# Substitutions in an antibody Fv against a DeoR-type HTH protein

The target is an HTH deoR-type domain-containing protein from Bacillaceae, possibly one domain of it. Nothing here is measured: all structures and effects on binding are a model's predictions.

Target: MRADRLITIILLLQNNKKLTTKALARELGVTERTIHRDMESLSTAGILVLAERGKLGGWRLLEHYRK

Starting Fv: VH: QVQLVESGGGVVQPGRSLRLSCAASGFTFSDYNMHWVRQTPDRGLEWVAIILGDIGLEFYADSVKGRFTISRDNYKNTLYLQMNSLRAEDTAVYFCARDRGKILSSSAIGYWGQGTLVTVSS VL: DIQMTQSPSTLSASVGDRVTITCRASQSIYGKLAWYQQKPGKAPKLLIYKASTLQTGVPSRFSGSGSGTEFTLTISGLQPDDFVTYYCLQDEETETFGQGTKVEIK

Backbone model:
């Protein structure tokens, strides 16, 4: 399981309010398609991520309501 | 030295539940991702589930989603597998396993227990 | 969902032989492949991780190579204890084991 990459994405988004798919792919050495699959896996596991569209778009974490 | 000892296996009827435990020692338990892996002579090794270190994210094989729950107690250094709605195809030896490296340097399953047998039969 | 195809299922060889086992992934797993050895009645033992990195304490006659979708385990100079079963594991998207390769004495 790519647990190291998934946790690294969480930490990067915690420390940087928003990051683009391209920036994440470059930082982590994977394709943009892989980043999208990673975000789907995080969402399935209950980590809420939001994709914002456009030139200023990117990924950010949403605060979890659940404890 | 890393030690993983599974317990709780046995014979149960289909549709029933069973809880497996894995006692861990020789390492800082909360620093590592933990797995359950099962094995049969026919199907070989099949990964079942992972729970990430202190974050506690859980991922499951499709064959067990909705029926099995992985959990951990970091005070007791114990990993659990709650198995509900058991089926004949769940019959296997169940291994507790730890990632080779800590959470951020994880790269493979590195250490295995000796396994506990679960038999699901009418 | 990543499928792993491991070949051959069974391999006959003699002590001292060089043998190669292959795993093929249905999509790129980058270098997230591990190799395991399993003796009868025992838990699997990690040999190689990240495709080519030898685990501590594993003899240097074991080596791994590959990236992307195709990976090999090579055993150079088979020893009597090496006539056991080997599995690959992809570690990119969940975990998927190959079906195993039994190495038998000729």
């Amino acid at each position: 399981m790519r647990a190291d990459r998934l946790i690294t994405i969480i930490l990067l988004l915690q420390n940087n309010k928003k990051l683009t798919t391209k920036a994440l792919a470059r930082e982590l050495g994977v394709t943009e398609r892989t980043i999208h699959r990673d975000m789907e896996s995080l969402s399935t596991a209950g980590i809420l991520v939001l994709a914002e569209r456009g030139k200023l778009g990117g990924w950010r974490l949403l605060e979890h309501y659940r404890k | 030295q890393v030690q993983l000892v599974e317990s709780g296996g046995g014979v149960v009827q289909p549709g029933r539940s069973l809880r497996l435990s894995c006692a861990a020692s020789g390492f800082t338990f909360s620093d590592y991702n933990m797995h359950w892996v099962r094995q049969t002579p026919d199907r070989g090794l099949e990964w079942v589930a992972i729970i990430l270190g202190d974050i506690g994210l859980e991922f499951y094989a499709d064959s067990v989603k909705g029926r099995f729950t992985i959990s951990r107690d970091n005070y007791k250094n114990t990993l659990y597998l709650q198995m509900n709605s058991l089926r004949a195809e769940d019959t296997a030896v169940y291994f507790c396993a730890r990632d080779r490296g800590k959470i951020l340097s994880s790269s493979a399953i590195g250490y295995w227990g000796q396994g506990t047998l679960v038999t699901v039969s009418s | 969902d990543i499928q792993m195809t491991q070949s051959p299922s069974t391999l006959s060889a003699s002590v001292g032989d060089r043998v190669t086992i292959t795993c093929r992934a249905s999509q790129s797993i980058y270098g997230k492949l591990a190799w395991y050895q399993q003796k009868p009645g025992k838990a699997p033992k990690l040999l190689i991780y990240k495709a080519s990195t030898l685990q501590t304490g594993v003899p240097s006659r074991f080596s791994g190579s590959g990236s992307g979708t195709e990976f090999t385990l090579t055993i150079s100079g088979l020893q009597p204890d090496d006539f056991v079963t080997y599995y690959c594991l992809q570690d990119e998207e969940t975990e998927t084991f190959g079906q195993g390769t039994k190495v038998e004495i000729k």

Numbering is sequential along each chain. Antibody residues carry VH or VL; unprefixed residues are the target's.

In the starting design, VH supplies mostly hydrophobic contacts. In CDR-H2, VH I50 meets M1, VH L52 covers A3 and I7, VH L57 rests on I47, and VH F59 lies against M1, L6, S41 and A45. CDR-H3 reaches I7 and L11.

The VL side is more polar. CDR-L3 hydrogen-bonds to the backbone of M1 and R2, while VL K32, VL E92 and VL E93 form salt bridges with D4, R5 and R37, respectively. VL Y30 sits against V30 and T34.

## 1. VH F59W

VH F59W is predicted to boost binding. Tryptophan keeps the phenylalanine's contacts with M1, L6, S41 and A45 and adds hydrogen bonding to the side chain and backbone of S41. Its ring NH, a donor that phenylalanine lacks, probably explains the gain. Elsewhere, VH L57 picks up A45 and VH L104 loses L11. This variant becomes the parent sequence.

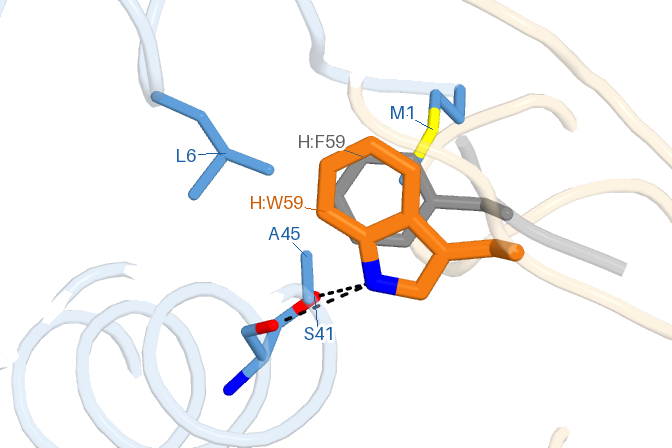
VH F59W beside M1, L6, S41 and A45, with the old side chain gray, the new one orange and target residues blue. Throughout, dashed lines are the polar contacts of just the one model drawn; some don't hold up in repeat predictions, and the text doesn't count them.

## 2. VH L52G

With VH L52G, predicted binding is much weaker. The leucine covers A3 and I7 on a target helix, and glycine has no side chain to do so. The model cannot place the variant reliably, so lost hydrophobic packing is an inference.

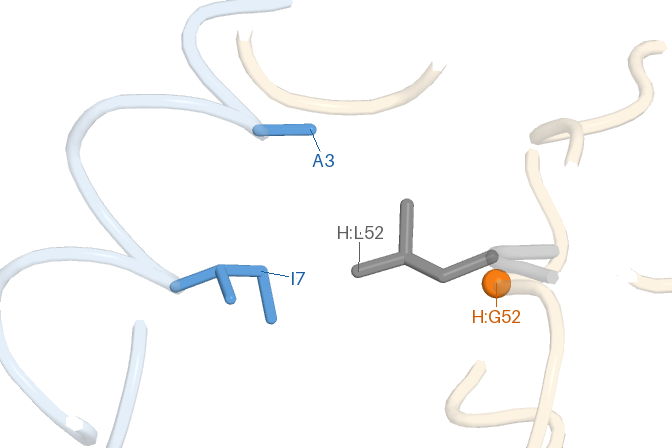
VH L52G laid onto the parent's pose, near A3 and I7.

## 3. VH L57D

The VH L57D variant is far less likely to bind, by the model. Leucine lies against A45 and I47, whereas the variant has no dependable pose. Burying a carboxylate against these nonpolar residues would presumably be costly.

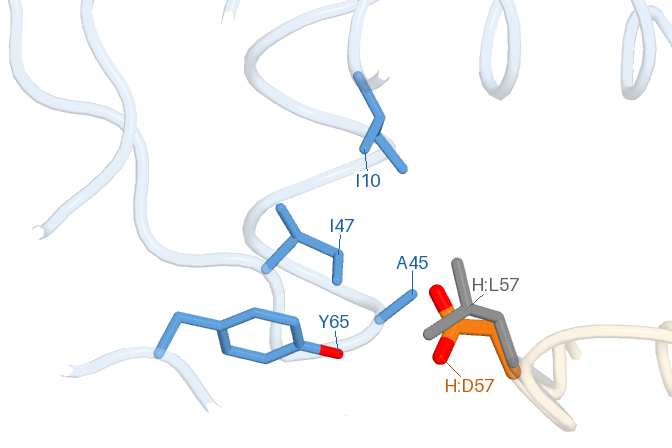
VH L57D overlaid on the parent's pose, with I10, A45, I47 and Y65.

## 4. VL Y30S

VL Y30S is predicted to diminish binding sharply. This CDR-L1 tyrosine contacts V30 and T34 and hydrogen-bonds to T34 and the T31 backbone. Serine retains a hydroxyl but is probably too short to reach them; no reliable structure emerges to check this.

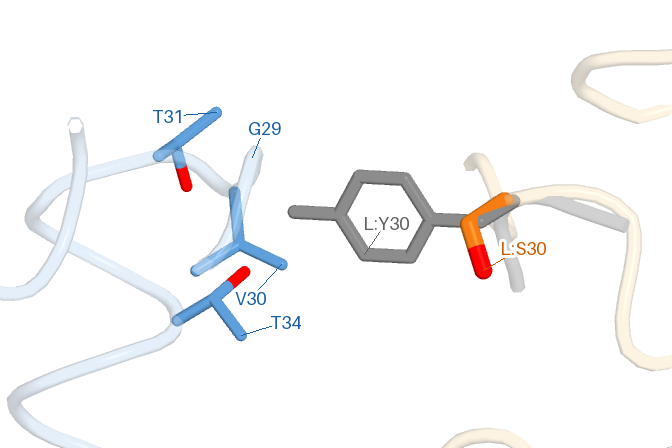
VL Y30S superimposed on the parent's pose, with G29, V30, T31 and T34.

## 5. VH I50Y

Predicted binding is far weaker after VH I50Y. Isoleucine sits against M1, which VH W59 and CDR-L3 also touch. A bulky ring may crowd that space, although the variant's placement is uncertain.

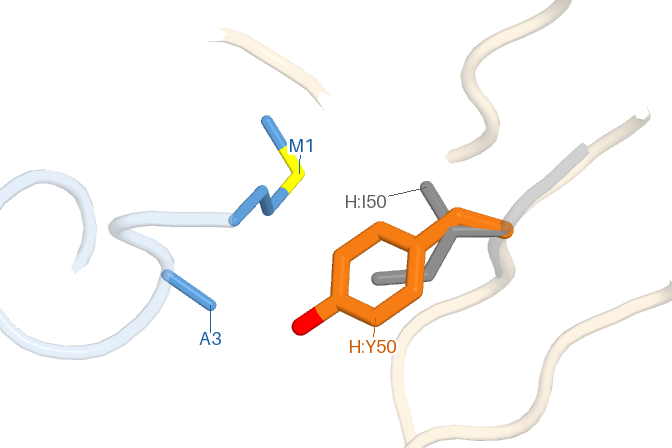
VH I50Y set onto the parent's pose, beside M1 and A3.

## 6. VL Y30S and VL E92Y

Together, VL Y30S and VL E92Y make binding much less likely, by the model. They remove the ring at V30 and T34 and the CDR-L3 charge that pairs with R5, and no clear pose results. VL Y30S is already damaging alone, so the effect of VL E92Y is unknown.

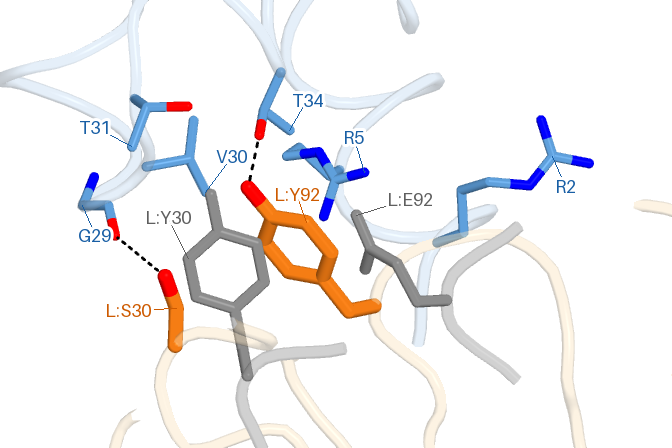
VL Y30S and VL E92Y with R2, R5, G29, V30, T31 and T34.

## 7. VH I50V and VH L57I

Pairing VH I50V with VH L57I gives much weaker predicted binding. The first shortens the side chain touching M1; the second moves the branch point of the one touching A45 and I47. The model finds no convincing arrangement. Both remain hydrophobic, suggesting that exact shape matters at one or both positions.

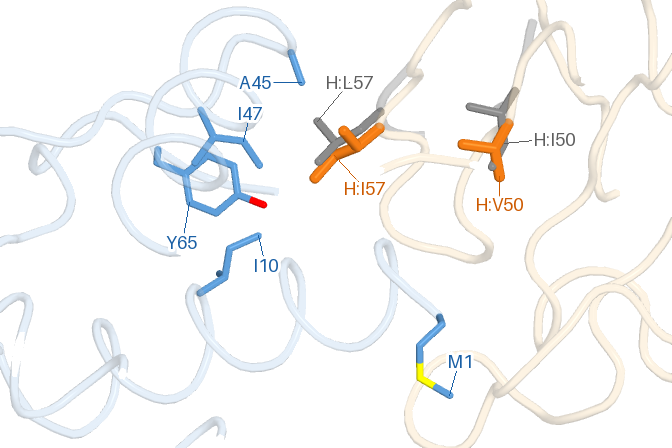
VH I50V and VH L57I with M1, I10, A45, I47 and Y65.

## 8. VH E58I

VH E58I makes the Fv more likely to bind, by the model. Both glutamate and isoleucine only graze A45, so the contacts do not explain the gain. An indirect effect on the flanking VH L57 and VH W59 is possible. The substitution joins the parent sequence.

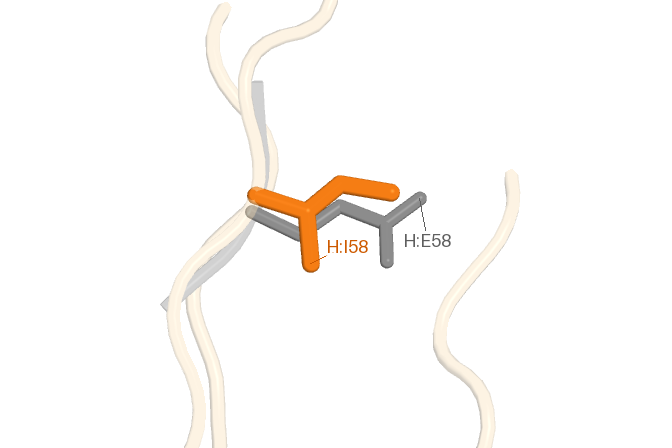
VH E58I, with no target residue close enough to draw.

## 9. VL E92V and VL T94V

Combining VL E92V and VL T94V is predicted to diminish binding greatly. In the parent, VL E92 lies against R2, hydrogen-bonds to it through the backbone and pairs with R5, while VL T94 only brushes M1 and R2. Valine would remove the like-charge approach of VL E92 to D38, but also its salt bridge. The pose is unresolved, and neither substitution can be singled out.

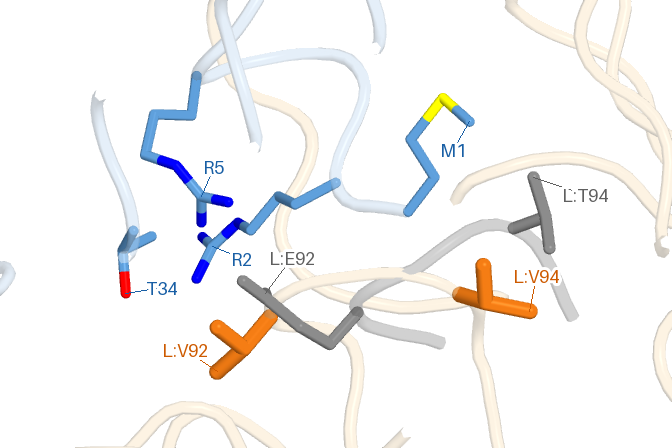
VL E92V and VL T94V with M1, R2, R5 and T34.

## 10. VL T94S

Predicted binding is weaker with VL T94S. Serine keeps a marginal contact with M1, and nearby VL E92 loses its packing against R2. Threonine's methyl group may help shape CDR-L3.

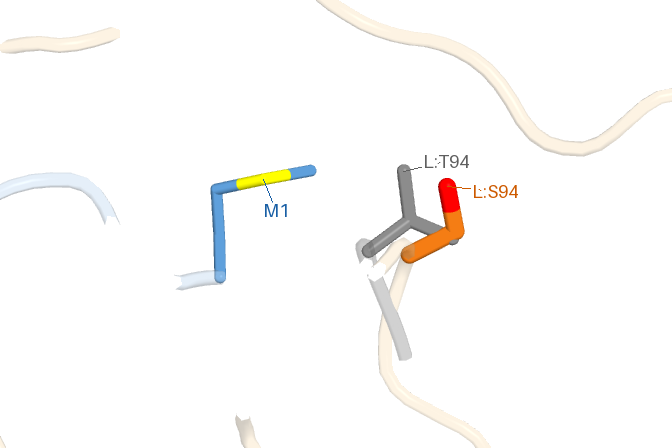
VL T94S beside M1.

## 11. VL T94I

VL T94I leaves predicted binding much weaker. Isoleucine hardly reaches M1, and VL E92 loses its packing and backbone-to-backbone hydrogen bond with R2. A salt bridge from VL E93 to R37 and relief of the repulsion near D38 do not compensate. Taken with serine, this suggests the loop prefers threonine's combination of a hydroxyl and a small branch.

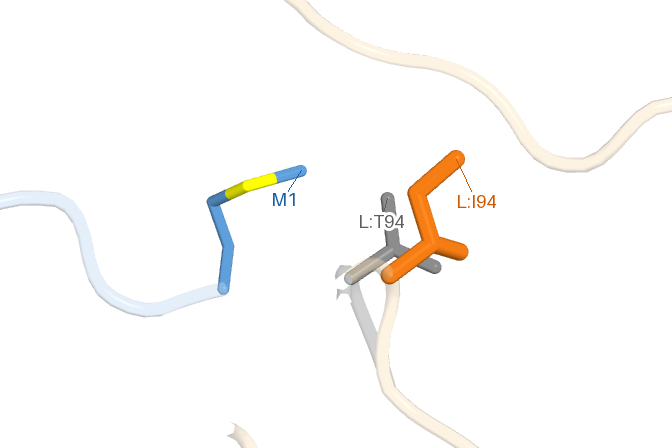
VL T94I beside M1.

## 12. VH L104Y and VL K32W

With VH L104Y and VL K32W, predicted binding is stronger. The CDR-H3 tyrosine keeps leucine's contact with I7; the CDR-L1 tryptophan stays against R2 but gives up lysine's salt bridge to D4.

R2 gains a salt bridge with VL D91 and a hydrogen bond with the VH S106 backbone, and VL T94 bonds to M1 backbone to backbone. Meanwhile, VL D91 loses packing against M1, and VL E92 no longer lies against R2 or close to D38. Replacing a positive neighbor with an aromatic ring may suit R2, but the credit cannot be divided. Both substitutions enter the parent sequence.

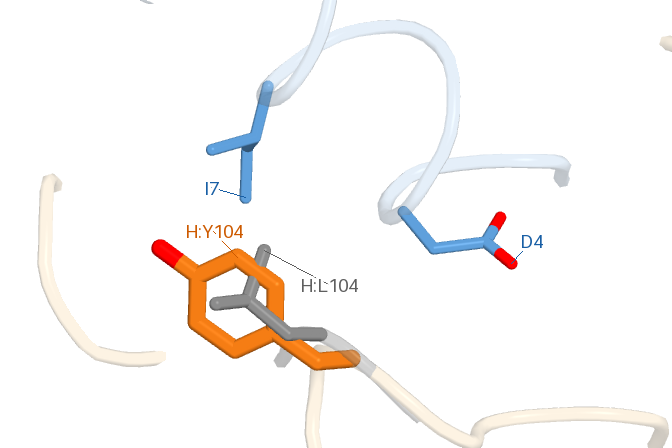
VH L104Y with D4 and I7.

## 13. VH I103H

The model rates VH I103H less likely to bind. Isoleucine skims D4 and I7, histidine only D4. The neighboring VH Y104 loses I7, and the salt bridge between VL D91 and R2 disappears, so the more polar residue may act by shifting CDR-H3.

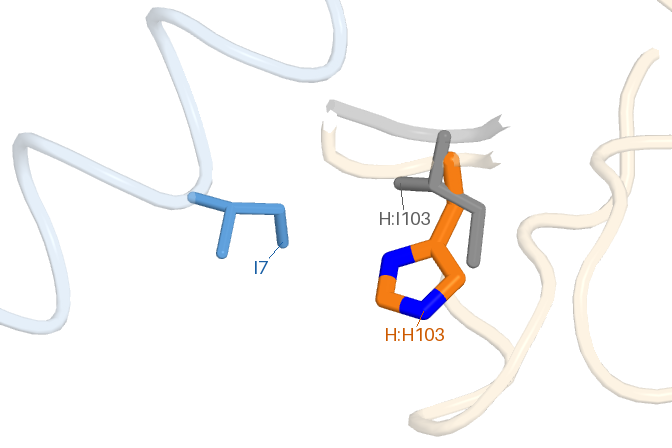
VH I103H near I7.

## 14. VL D91A

VL D91A leaves predicted binding about the same. Alanine forfeits the salt bridge to R2, and VH S106 loses its hydrogen bond there. However, the alanine backbone bonds to both M1 and R2, and VL E95 gains packing against M1. The backbone seems to matter more here than the charge. The parent sequence keeps aspartate.

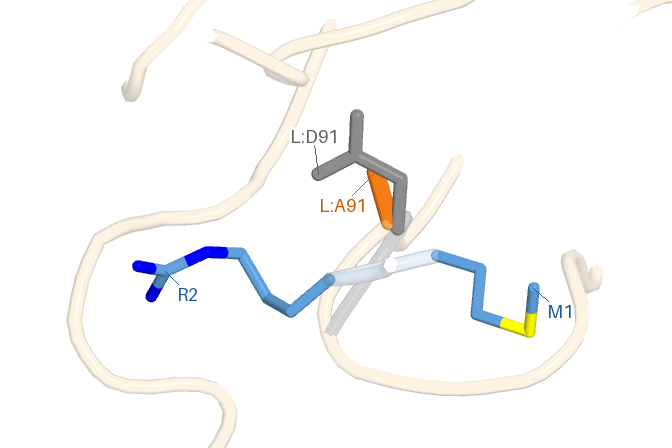
VL D91A with M1 and R2.

## 15. VL W32N and VL E92H

A variant carrying VL W32N and VL E92H is far less likely to bind, by the model. Asparagine still touches R2, and histidine replaces the R5 salt bridge with hydrogen bonds. VL Y30 loses its hydrogen bond to T34, and VL D91 its salt bridge. Less surface against R2 and lost charge pairing at R5 could each contribute.

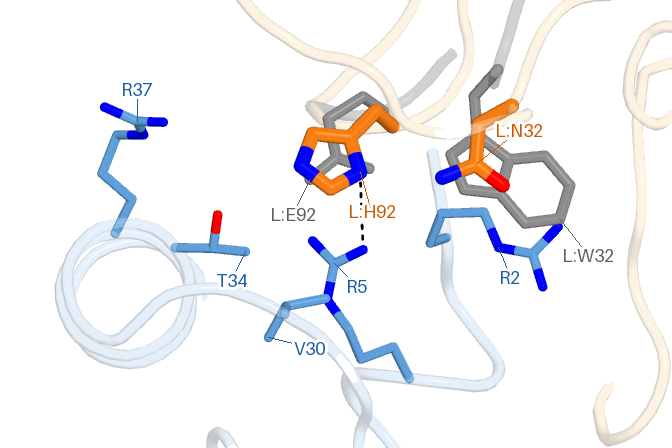
VL W32N and VL E92H with R2, R5, V30, T34 and R37.

## 16. VH D54E

Predicted binding is essentially unchanged by VH D54E. Neither acid makes a lasting target contact from this CDR-H2 position, which probably leaves the extra length irrelevant. It is not carried forward.

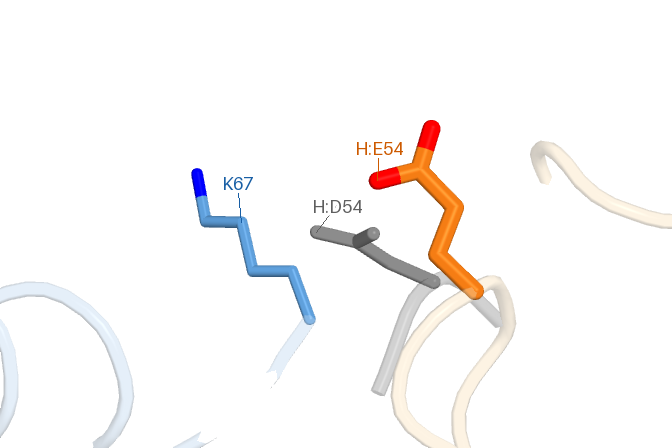
VH D54E with K67.

## 17. VH L52T and VL D91Q

VH L52T plus VL D91Q is predicted to diminish binding. Threonine only grazes A3, where leucine covers A3 and I7, and VH W59 loses a hydrogen bond to S41. Glutamine drops the R2 salt bridge but bonds through its backbone, as alanine does. That makes VH L52T the likelier cause, though it is not tested alone.

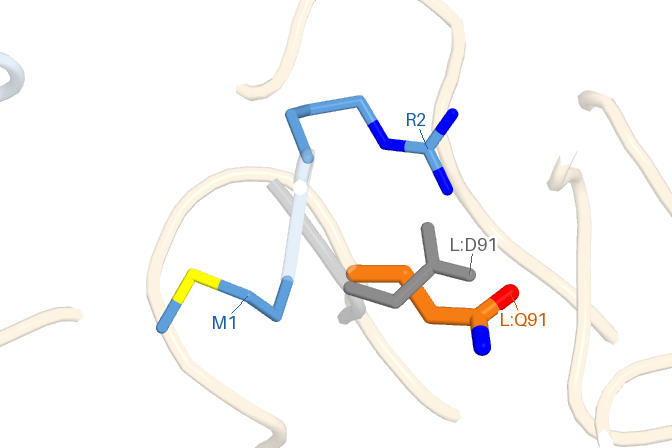
VL D91Q with M1 and R2.

## 18. VL Y30F

VL Y30F weakens predicted binding. Without the hydroxyl, the hydrogen bonds to T31 and T34 vanish, and the ring leaves V30 and scarcely meets T34. Alongside the serine result, this suggests that ring and hydroxyl work together.

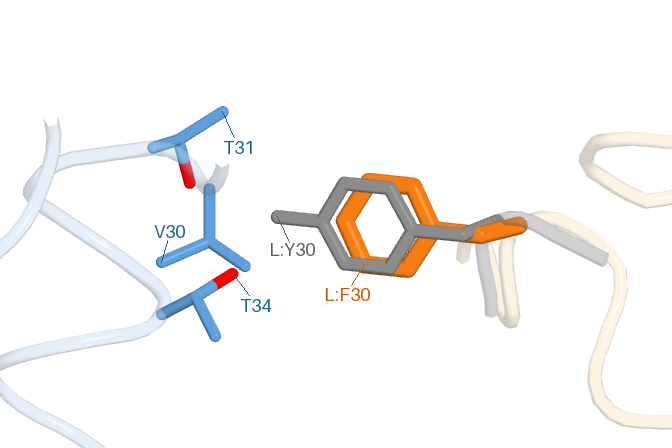
VL Y30F with V30, T31 and T34.

## The resulting design

The best design is variant 12, carrying VH E58I, VH F59W, VH L104Y and VL K32W. Its predicted binding is much stronger than the starting design's, and its interface is modelled with confidence.

Final Fv: VH: QVQLVESGGGVVQPGRSLRLSCAASGFTFSDYNMHWVRQTPDRGLEWVAIILGDIGLIWYADSVKGRFTISRDNYKNTLYLQMNSLRAEDTAVYFCARDRGKIYSSSAIGYWGQGTLVTVSS VL: DIQMTQSPSTLSASVGDRVTITCRASQSIYGWLAWYQQKPGKAPKLLIYKASTLQTGVPSRFSGSGSGTEFTLTISGLQPDDFVTYYCLQDEETETFGQGTKVEIK

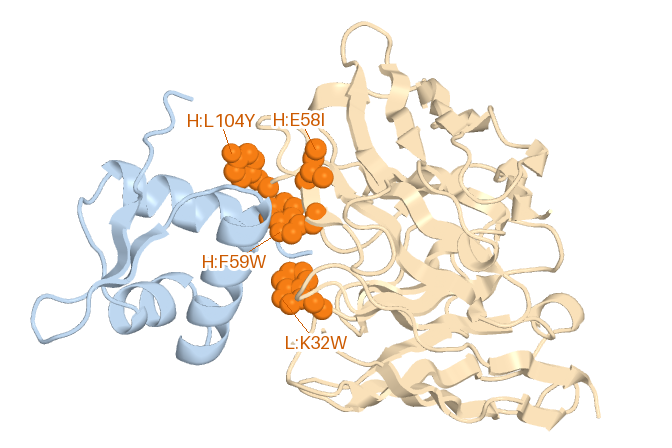
The final complex, with the target pale blue, the Fv pale orange and side chains that differ from the start as orange spheres.

## What this target wants

The predictions favor closely fitted aliphatic side chains in CDR-H2: VH I50 at M1, VH L52 at A3 and I7, and VH L57 at A45 and I47. Beside them, VH W59 combines a broad ring with a donor for S41. VH I58 is also favored, despite little contact.

Around the target's N-terminus, they favor CDR-L3 backbone hydrogen bonds, threonine at VL 94 and, less certainly, an acid at VL 92 facing R5. The aromatics VL W32 at R2 and VH Y104 at I7 are supported as a pair. The patch formed by V30, T31 and T34 prefers tyrosine at VL 30.

VL 91 tolerates alanine and VH 54 glutamate. By the model, the changes to avoid are stripping or charging the CDR-H2 leucines, crowding M1 from VH 50, placing histidine at VH 103, and removing either the ring or the hydroxyl of VL Y30.